# Mutating a minibinder against a DUF2190 family protein

The surface covered by this 75-residue minibinder is a strand edge and the neighbouring loops of a DUF2190 family protein from Pseudomonadaceae. All structures and binding outcomes described here come from computation rather than experiment.

Target sequence: MSAQASKTREGEVLPIVSPGASRGKSALIQGTAFTSDVIQGEALYIFCQSLIHLAEGNTVSDTDAPIDARGGCYLNANRGRQVSVKLLAGEEPATVWIHEVR

Starting binder: SSNEELIREMKVAIKKLKENGKDNLASAVQQILDALEAGETGDVIVKYKVGSLDVTEILKPKNRRSYVNAIESLV

The predicted pose of the binder on its target:
Amino acid sequence: MSAQASKTREGEVLPIVSPGASRGKSALIQGTAFTSDVIQGEALYIFCQSLIHLAEGNTVSDTDAPIDARGGCYLNANRGRQVSVKLLAGEEPATVWIHEVR
Amino acid sequence: SSNEELIREMKVAIKKLKENGKDNLASAVQQILDALEAGETGDVIVKYKVGSLDVTEILKPKNRRSYVNAIESLV
Repeated sequence: MSAQASKTREGEVLPIVSPGASRGKSALIQGTAFTSDVIQGEALYIFCQSLIHLAEGNTVSDTDAPIDARGGCYLNANRGRQVSVKLLAGEEPATVWIHEVR
Repeated sequence: SSNEELIREMKVAIKKLKENGKDNLASAVQQILDALEAGETGDVIVKYKVGSLDVTEILKPKNRRSYVNAIESLV
């Protein structure tokens, strides 16, 4: 599934709104991690305008896999668990959105 | 044509990733390489595992090089 957000102020592209419940939104800055709310469903959608590291659980490090969610990213979800994200080194601050997929 | 240098870089990255035991990440780069060699000019769907998670990324054309560079930087 691929889609483009509507044009925004100053020409920036906003993320496509996920159809499912939000499990987190955070303005990421270098060096900080964000952990989602507890997952209730079977799949997540993640969007972020910068590259991020992703891990399951409540910790994430610079050795975890880099994820390109700048076009959106889907992943299966483990109910009752969480995912954590942080910016890759050198990436600009950006907001991450984490939503369930219905 | 305009992708020829990126394709060369991806082949090097895949070899390096495999040599460093990063087979899942090498698979991600291989999927991009295969799509470009097949003539894809738009989004590339990349699927791979992060731990127990099955991840599906929608890779925009403008993001190909920076994504490959990010993966390669892990080794």

The binder's strand 2 pairs with the target backbone at Gly72, Tyr74 and Asn76. Its strand 1 and helix 3 lie against the target loop that runs through Pro66 and Arg70. Each trial mutates the best design so far, initially the starting binder.

## Trial 1. Positions 57 and 58

On binder strand 2, glutamate 57 changes to glutamine and isoleucine 58 to threonine. Glu57 touches target Ile67 and Asp68, and Ile58 touches target Ser2 and Tyr74. With both mutations included, the binder is predicted to track the starting design closely, and neither is kept. Both positions retain their hydrogen bonds to the target backbone, which may matter more than the lost packing on Asp68, Ser2 and Tyr74.

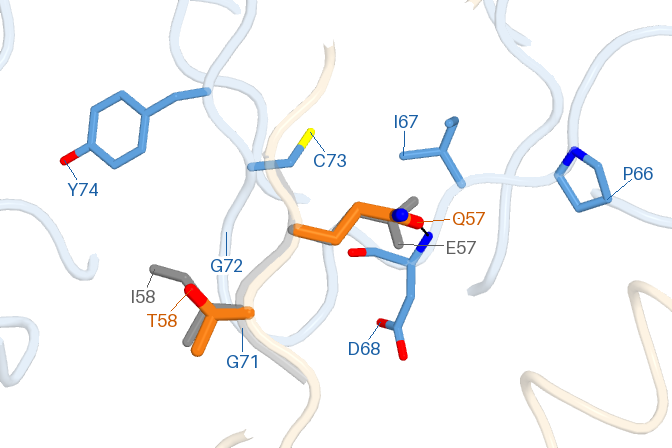
Glutamate 57 to glutamine and isoleucine 58 to threonine, with old side chains gray, new ones orange and target residues, including Ile67, Asp68 and Tyr74, blue. These views use one predicted model apiece and draw its polar contacts as dashes; a bond that most other predictions lack is treated as absent in the text.

## Trial 2. Position 63

Asparagine 63, in helix 3, changes to tyrosine. Asn63 rests against target Arg70 and hydrogen-bonds to it through its own backbone. In silico, affinity declines, so Asn63 stays. Tyrosine makes the same contacts, leaving the decline unexplained.

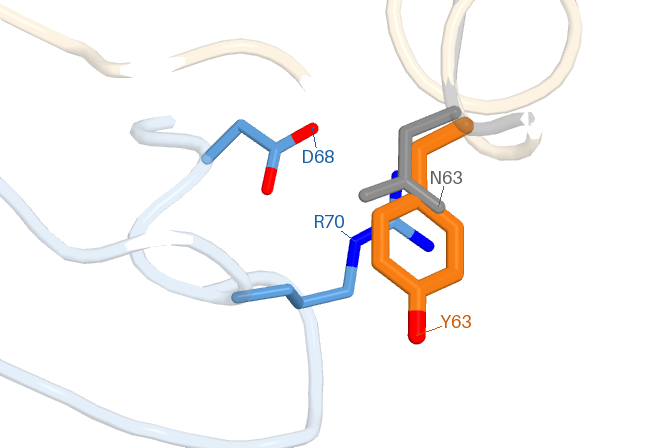
Asparagine 63 to tyrosine, with target Asp68 and Arg70.

## Trial 3. Position 70

Alanine 70, in helix 3, changes to methionine. The alanine only grazes target Leu51, Pro66 and Leu88. Our calculations indicate a neutral effect on complex formation, and the mutation is dropped. Methionine packs against these nonpolar residues, but binder Ser52 loses its hydrogen bonds to target Glu56 and Asn78, possibly cancelling the gain.

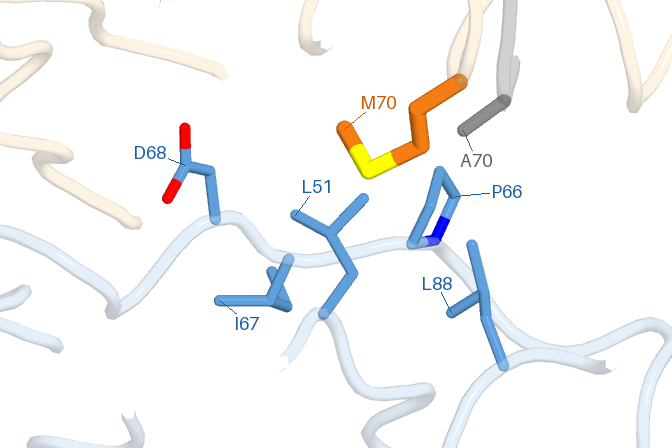
Alanine 70 to methionine, with target Leu51, Pro66 and Leu88.

## Trial 4. Positions 53 and 57

On strand 2, leucine 53 changes to valine and glutamate 57 to arginine. Leu53 lies against target Leu54, Glu56 and Leu75, and Glu57 against Ile67 and Asp68. For this variant, the predicted strength of binding shrinks sharply, and the pair is discarded. The model finds no reliable placement for the binder. Valine may be too short for its patch, but the two effects cannot be separated.

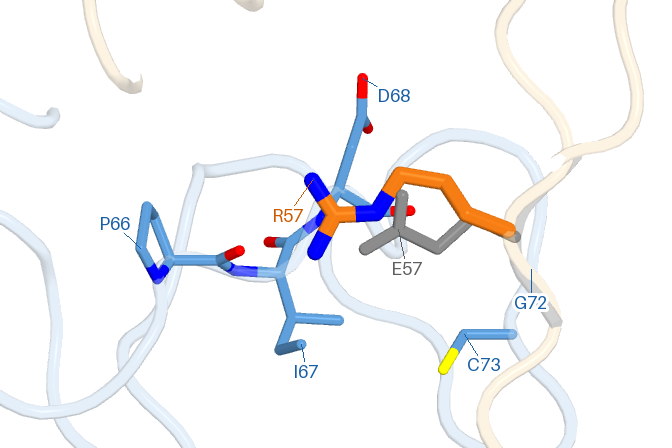
Glutamate 57 to arginine, with target Ile67 and Asp68.

## Trial 5. Position 74

Leucine 74, which touches target Pro66 from the end of helix 3, changes to glutamine. With glutamine included, the binder is predicted to outbind the starting design, and this variant becomes the best design so far. Gln74 still touches Pro66, so the contacts offer no explanation. An amide may suit the nearby polar stretch of target Asp62 to Asp64.

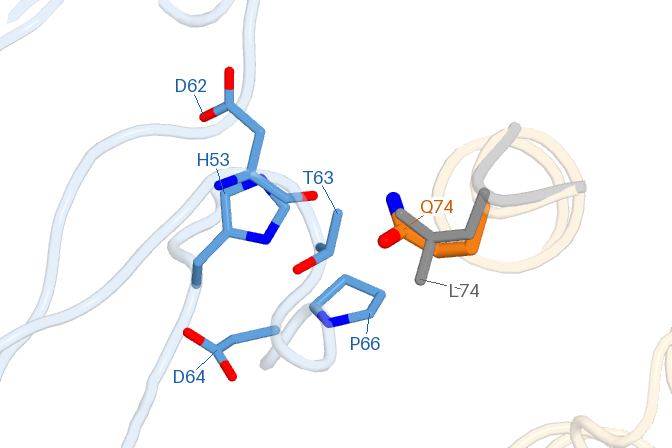
Leucine 74 to glutamine, with target Asp62, Thr63, Asp64 and Pro66.

## Trial 6. Position 55

Valine 55, which meets target Ile67 from strand 2, changes to phenylalanine. In silico, affinity is on par with the best design so far, and valine stays. The ring also reaches target Leu54, Cys73 and Leu75, so this nonpolar patch seems to accept bulk without rewarding it.

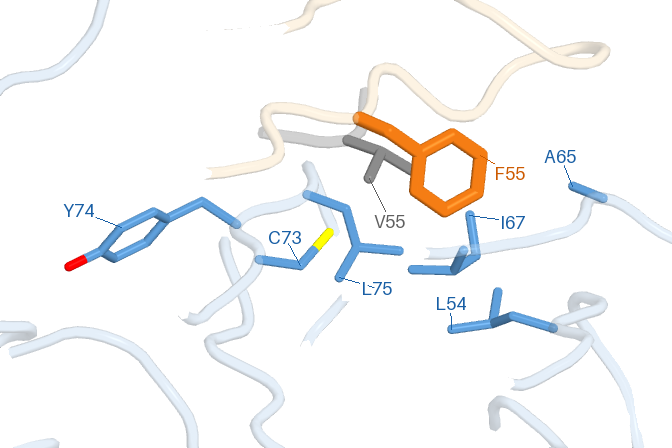
Valine 55 to phenylalanine, with target Leu54, Ile67, Cys73 and Leu75.

## Trial 7. Position 60

Lysine 60, in the loop after strand 2, changes to histidine. The lysine lies against target Gly71. Our calculations indicate that histidine disfavors complex formation, so it is not kept. His60 has no lasting contact with the target, though that alone need not explain the decline.

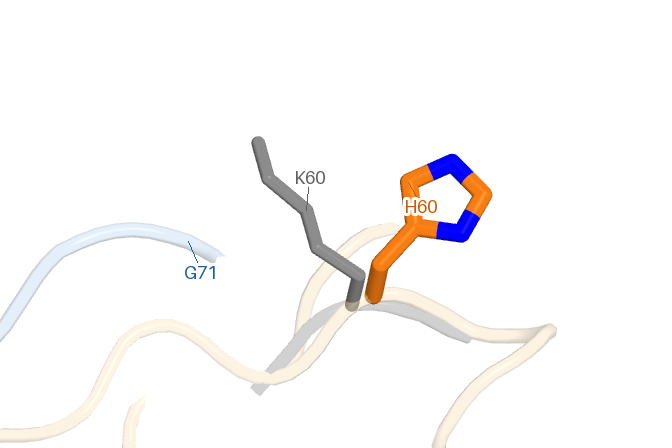
Lysine 60 to histidine, with target Gly71.

## Trial 8. Positions 44 and 74

Valine 44, on strand 1, changes to tyrosine, and glutamine 74 to histidine. Val44 has no stable target contact, while Gln74 touches target Pro66. For this variant, the computed strength of binding shrinks, and both mutations are dropped. Tyr44 reaches target Ala5 and His74 adds Thr63 and Asp64, while binder Lys60 leaves Gly71. A wider footprint does not help here, and either mutation could be responsible.

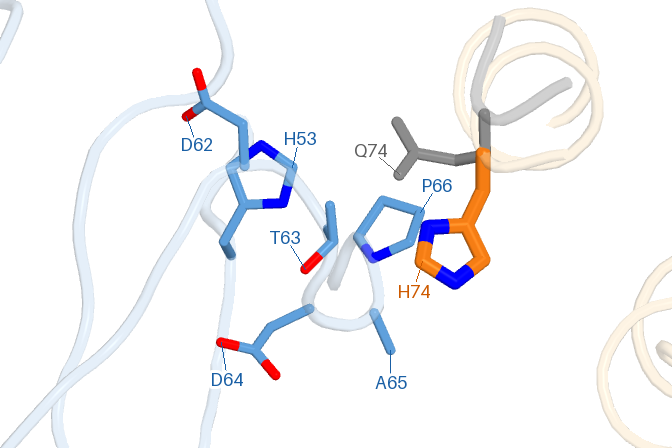
Glutamine 74 to histidine, with target Thr63, Asp64 and Pro66.

## Trial 9. Position 53

Leucine 53, here resting on target Glu56 and Leu75, changes to alanine. With alanine included, the binder is predicted to fall far short of the best design so far, so leucine stays. Ala53 merely brushes target Glu56, Asn76 and Asn78, and farther along the strand, binder Ile58 loses its backbone pairing with Gly72. Leucine probably anchors the strand, consistent with the valine-containing variant of trial 4.

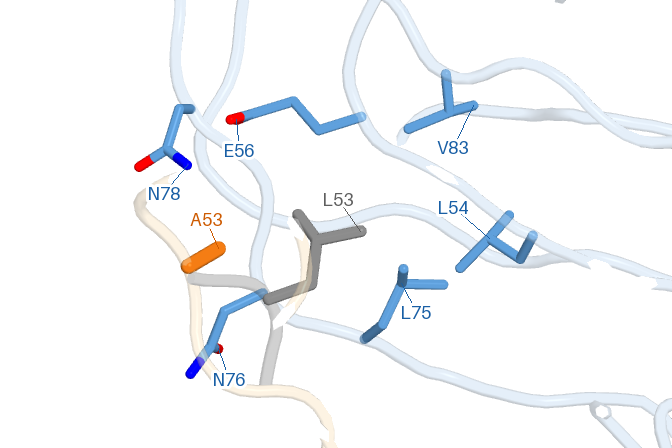
Leucine 53 to alanine, with target Glu56, Leu75, Asn76 and Asn78.

## Trial 10. Position 63

Asparagine 63, the helix 3 residue against target Arg70, changes to glutamine. In silico, affinity declines steeply, and the mutation is rejected. No dependable complex emerges, although the amide is only a methylene farther out. Together with the tyrosine result, this suggests that the position needs asparagine's compact shape.

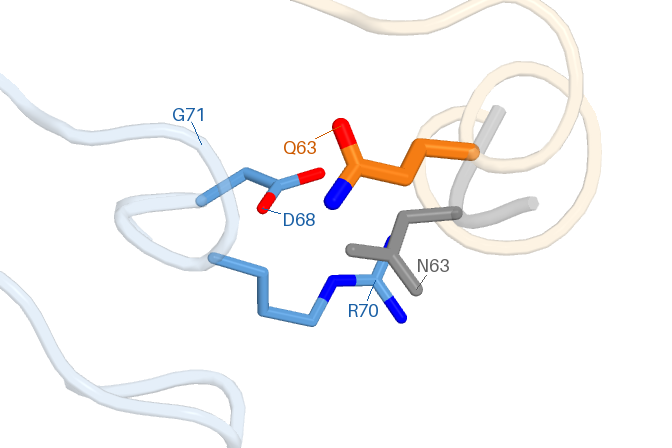
Asparagine 63 to glutamine, with target Asp68, Arg70 and Gly71.

## Trial 11. Position 57

Glutamate 57 changes to aspartate. The glutamate spans target Ile67 and Asp68 and hydrogen-bonds to the Asp68 backbone. Our calculations indicate that aspartate disfavors complex formation, and it is dropped. Asp57 keeps the Asp68 contacts but misses Ile67. With the charge unchanged, the shorter reach is the likely cause.

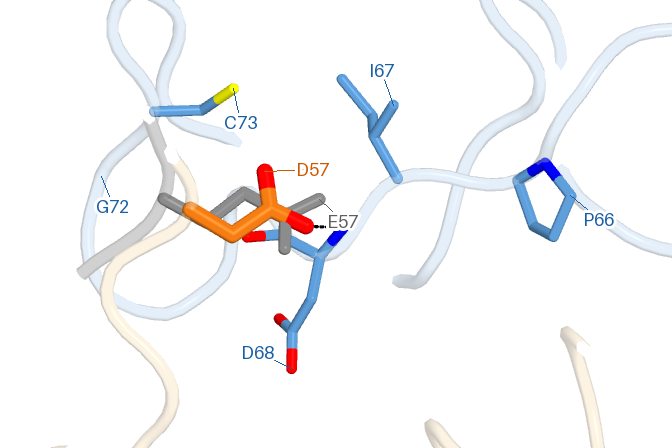
Glutamate 57 to aspartate, with target Ile67 and Asp68.

## Trial 12. Positions 43 and 63

Aspartate 43, a loop residue with no persistent target contact, changes to serine, and asparagine 63, against target Arg70, changes to arginine. For this variant, the predicted strength of binding shrinks greatly, and neither mutation is retained. The binder's position becomes uncertain. A long, positive side chain beside Arg70 is a plausible cause, but Ser43 may contribute.

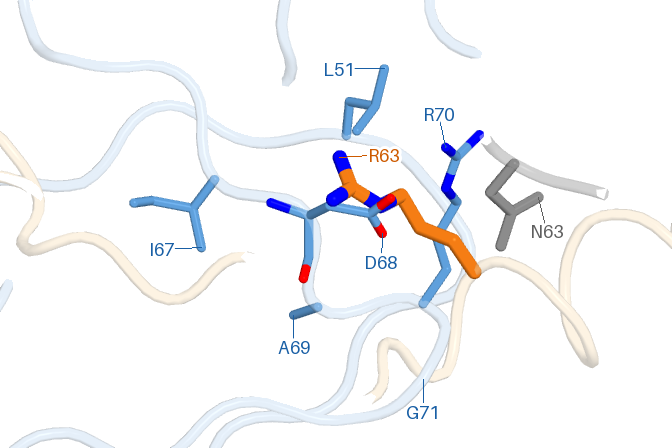
Asparagine 63 to arginine, with target Asp68, Arg70 and Gly71.

## Trial 13. Positions 48 and 57

Tyrosine 48, on strand 1, changes to glutamine, and glutamate 57 to methionine. Tyr48 hydrogen-bonds to the target Pro66 backbone and touches Ile67, while Glu57 contacts Ile67 and Asp68. With both included, the binder is predicted to outbind the best design so far, which it replaces. Gln48 only skims the target loop. Met57 gives up the Asp68 hydrogen bond but packs on Ile67, Asp68 and Cys73. An uncharged, greasy chain may suit this spot beside an aspartate, although neither mutation is tested alone.

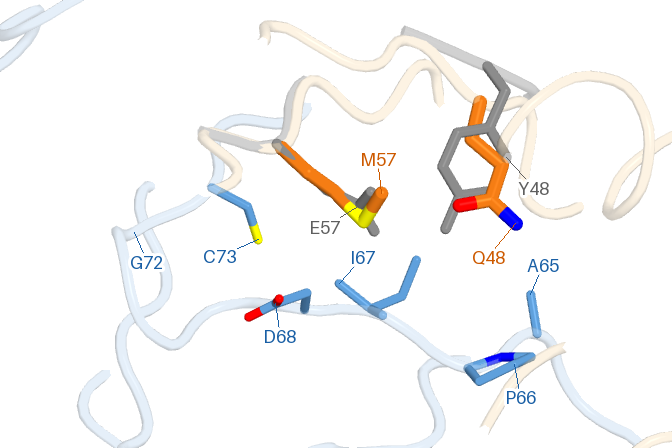
Tyrosine 48 to glutamine and glutamate 57 to methionine, with target Pro66, Ile67, Asp68 and Cys73.

## Trial 14. Position 54

Aspartate 54, on strand 2, changes to asparagine. Asp54 touches target Asn76 and pairs with its backbone. In silico, affinity is on par with the best design so far, and aspartate stays. Asn54 loses the packing but keeps the hydrogen bonds, which use its main chain and are presumably indifferent to the charge.

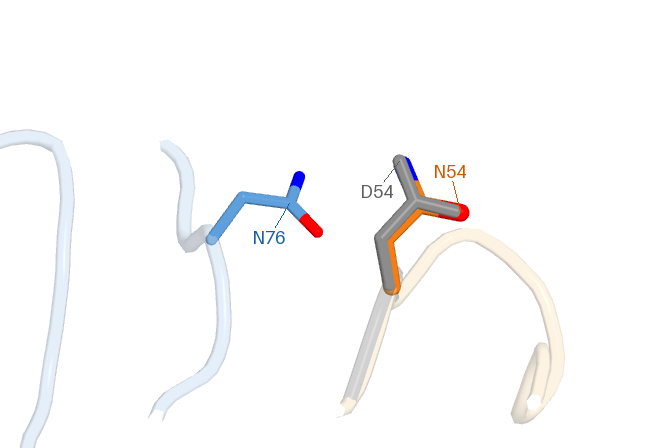
Aspartate 54 to asparagine, with target Asn76.

## Trial 15. Position 66

Serine 66, which hydrogen-bonds to target Arg70 from helix 3, changes to glutamate. Our calculations indicate that this is neutral toward complex formation, so serine remains. Glu66 forms a salt bridge with Arg70 and touches target Leu51. However, it approaches the like charge of target Glu91, and binder Asn63 loses its hydrogen bond to Arg70, so the effects may offset each other.

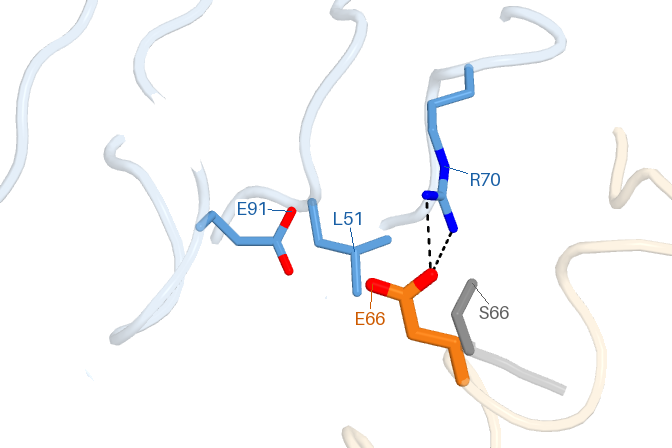
Serine 66 to glutamate, with target Leu51, Arg70 and Glu91.

## Trial 16. Position 60

Lysine 60, the loop residue against target Gly71, changes to proline. For this variant, the predicted strength of binding grows, and it becomes the best design so far. Like histidine, proline makes no lasting target contact, so it may instead act by stiffening the loop. Elsewhere, binder Gln48 gains a hydrogen bond to the target Pro66 backbone, Leu53 reaches Leu54 and Tyr67 reaches Ile67, although Ile58 no longer pairs with Gly72.

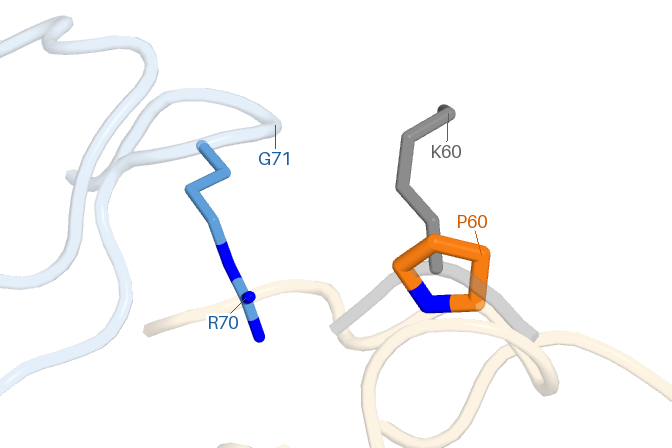
Lysine 60 to proline, with target Arg70 and Gly71.

## Trial 17. Positions 9 and 57

Glutamate 9, in helix 1, changes to arginine, and methionine 57 to glutamine. Glu9 has no regular target contact, while Met57 lies on target Ile67 and Asp68. With both included, the binder is predicted to underperform the best design so far, and the pair is dropped. Gln57 keeps Ile67 but trades packing on Asp68 for a hydrogen bond to its backbone. That may be a poor exchange, though Arg9 could matter even without a target contact.

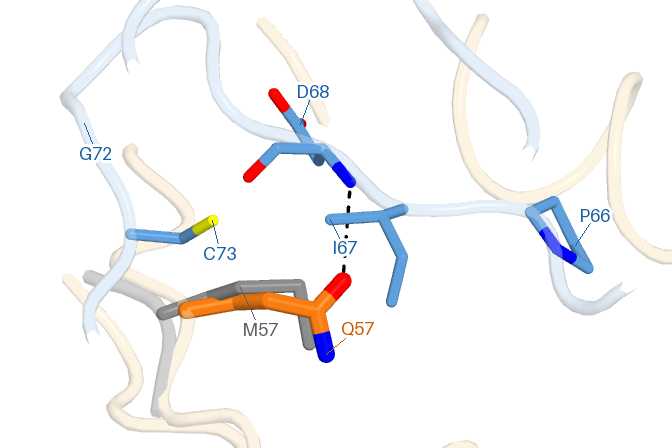
Methionine 57 to glutamine, with target Ile67 and Asp68.

## What the predictions favor

The best design overall comes from trial 16 and carries Gln48, Met57, Pro60 and Gln74. It is predicted to bind far better than the starting design, with a confidently modelled interface.

Final binder: SSNEELIREMKVAIKKLKENGKDNLASAVQQILDALEAGETGDVIVKQKVGSLDVTMILPPKNRRSYVNAIESQV

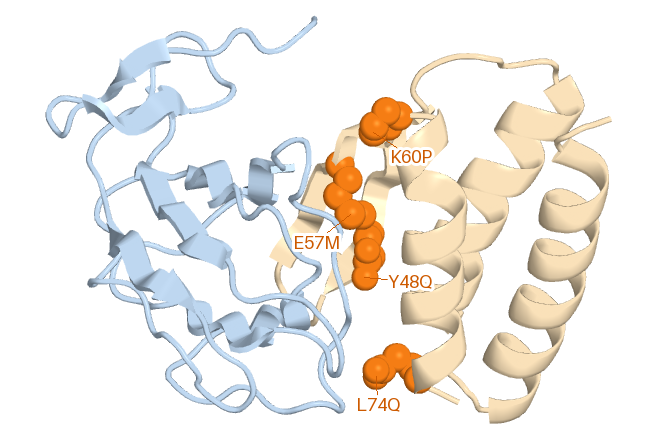
The final complex, with the target pale blue, the binder pale orange and side chains that differ from the start as orange spheres.

The predictions favor a binder strand that pairs through positions 54 and 56 with target Asn76 and Tyr74. That strand is best served by leucine at 53, against target Leu54, Glu56 and Leu75, and by a long, uncharged residue at 57, against Ile67 and Asp68. Methionine fills that role, with its benefit seen only alongside Gln48. Binder Ser52 adds hydrogen bonds to target Glu56 and Asn78, and proline is preferred in the loop at 60.

On helix 3, the models favor compact Asn63 at target Arg70, accompanied by Ser66. Binder Tyr67 covers target Ile67 and Asp68, while Ala70, Ile71 and Gln74 gather on Pro66. Polar glutamine is preferred to leucine at 74, and in the final model it hydrogen-bonds to the target Asp62 backbone.

The calculations argue against shortening binder residue 53 or 57, enlarging residue 63, or placing histidine at 60. Extra bulk at 55 or 70 and a salt bridge from 66 bring no predicted gain.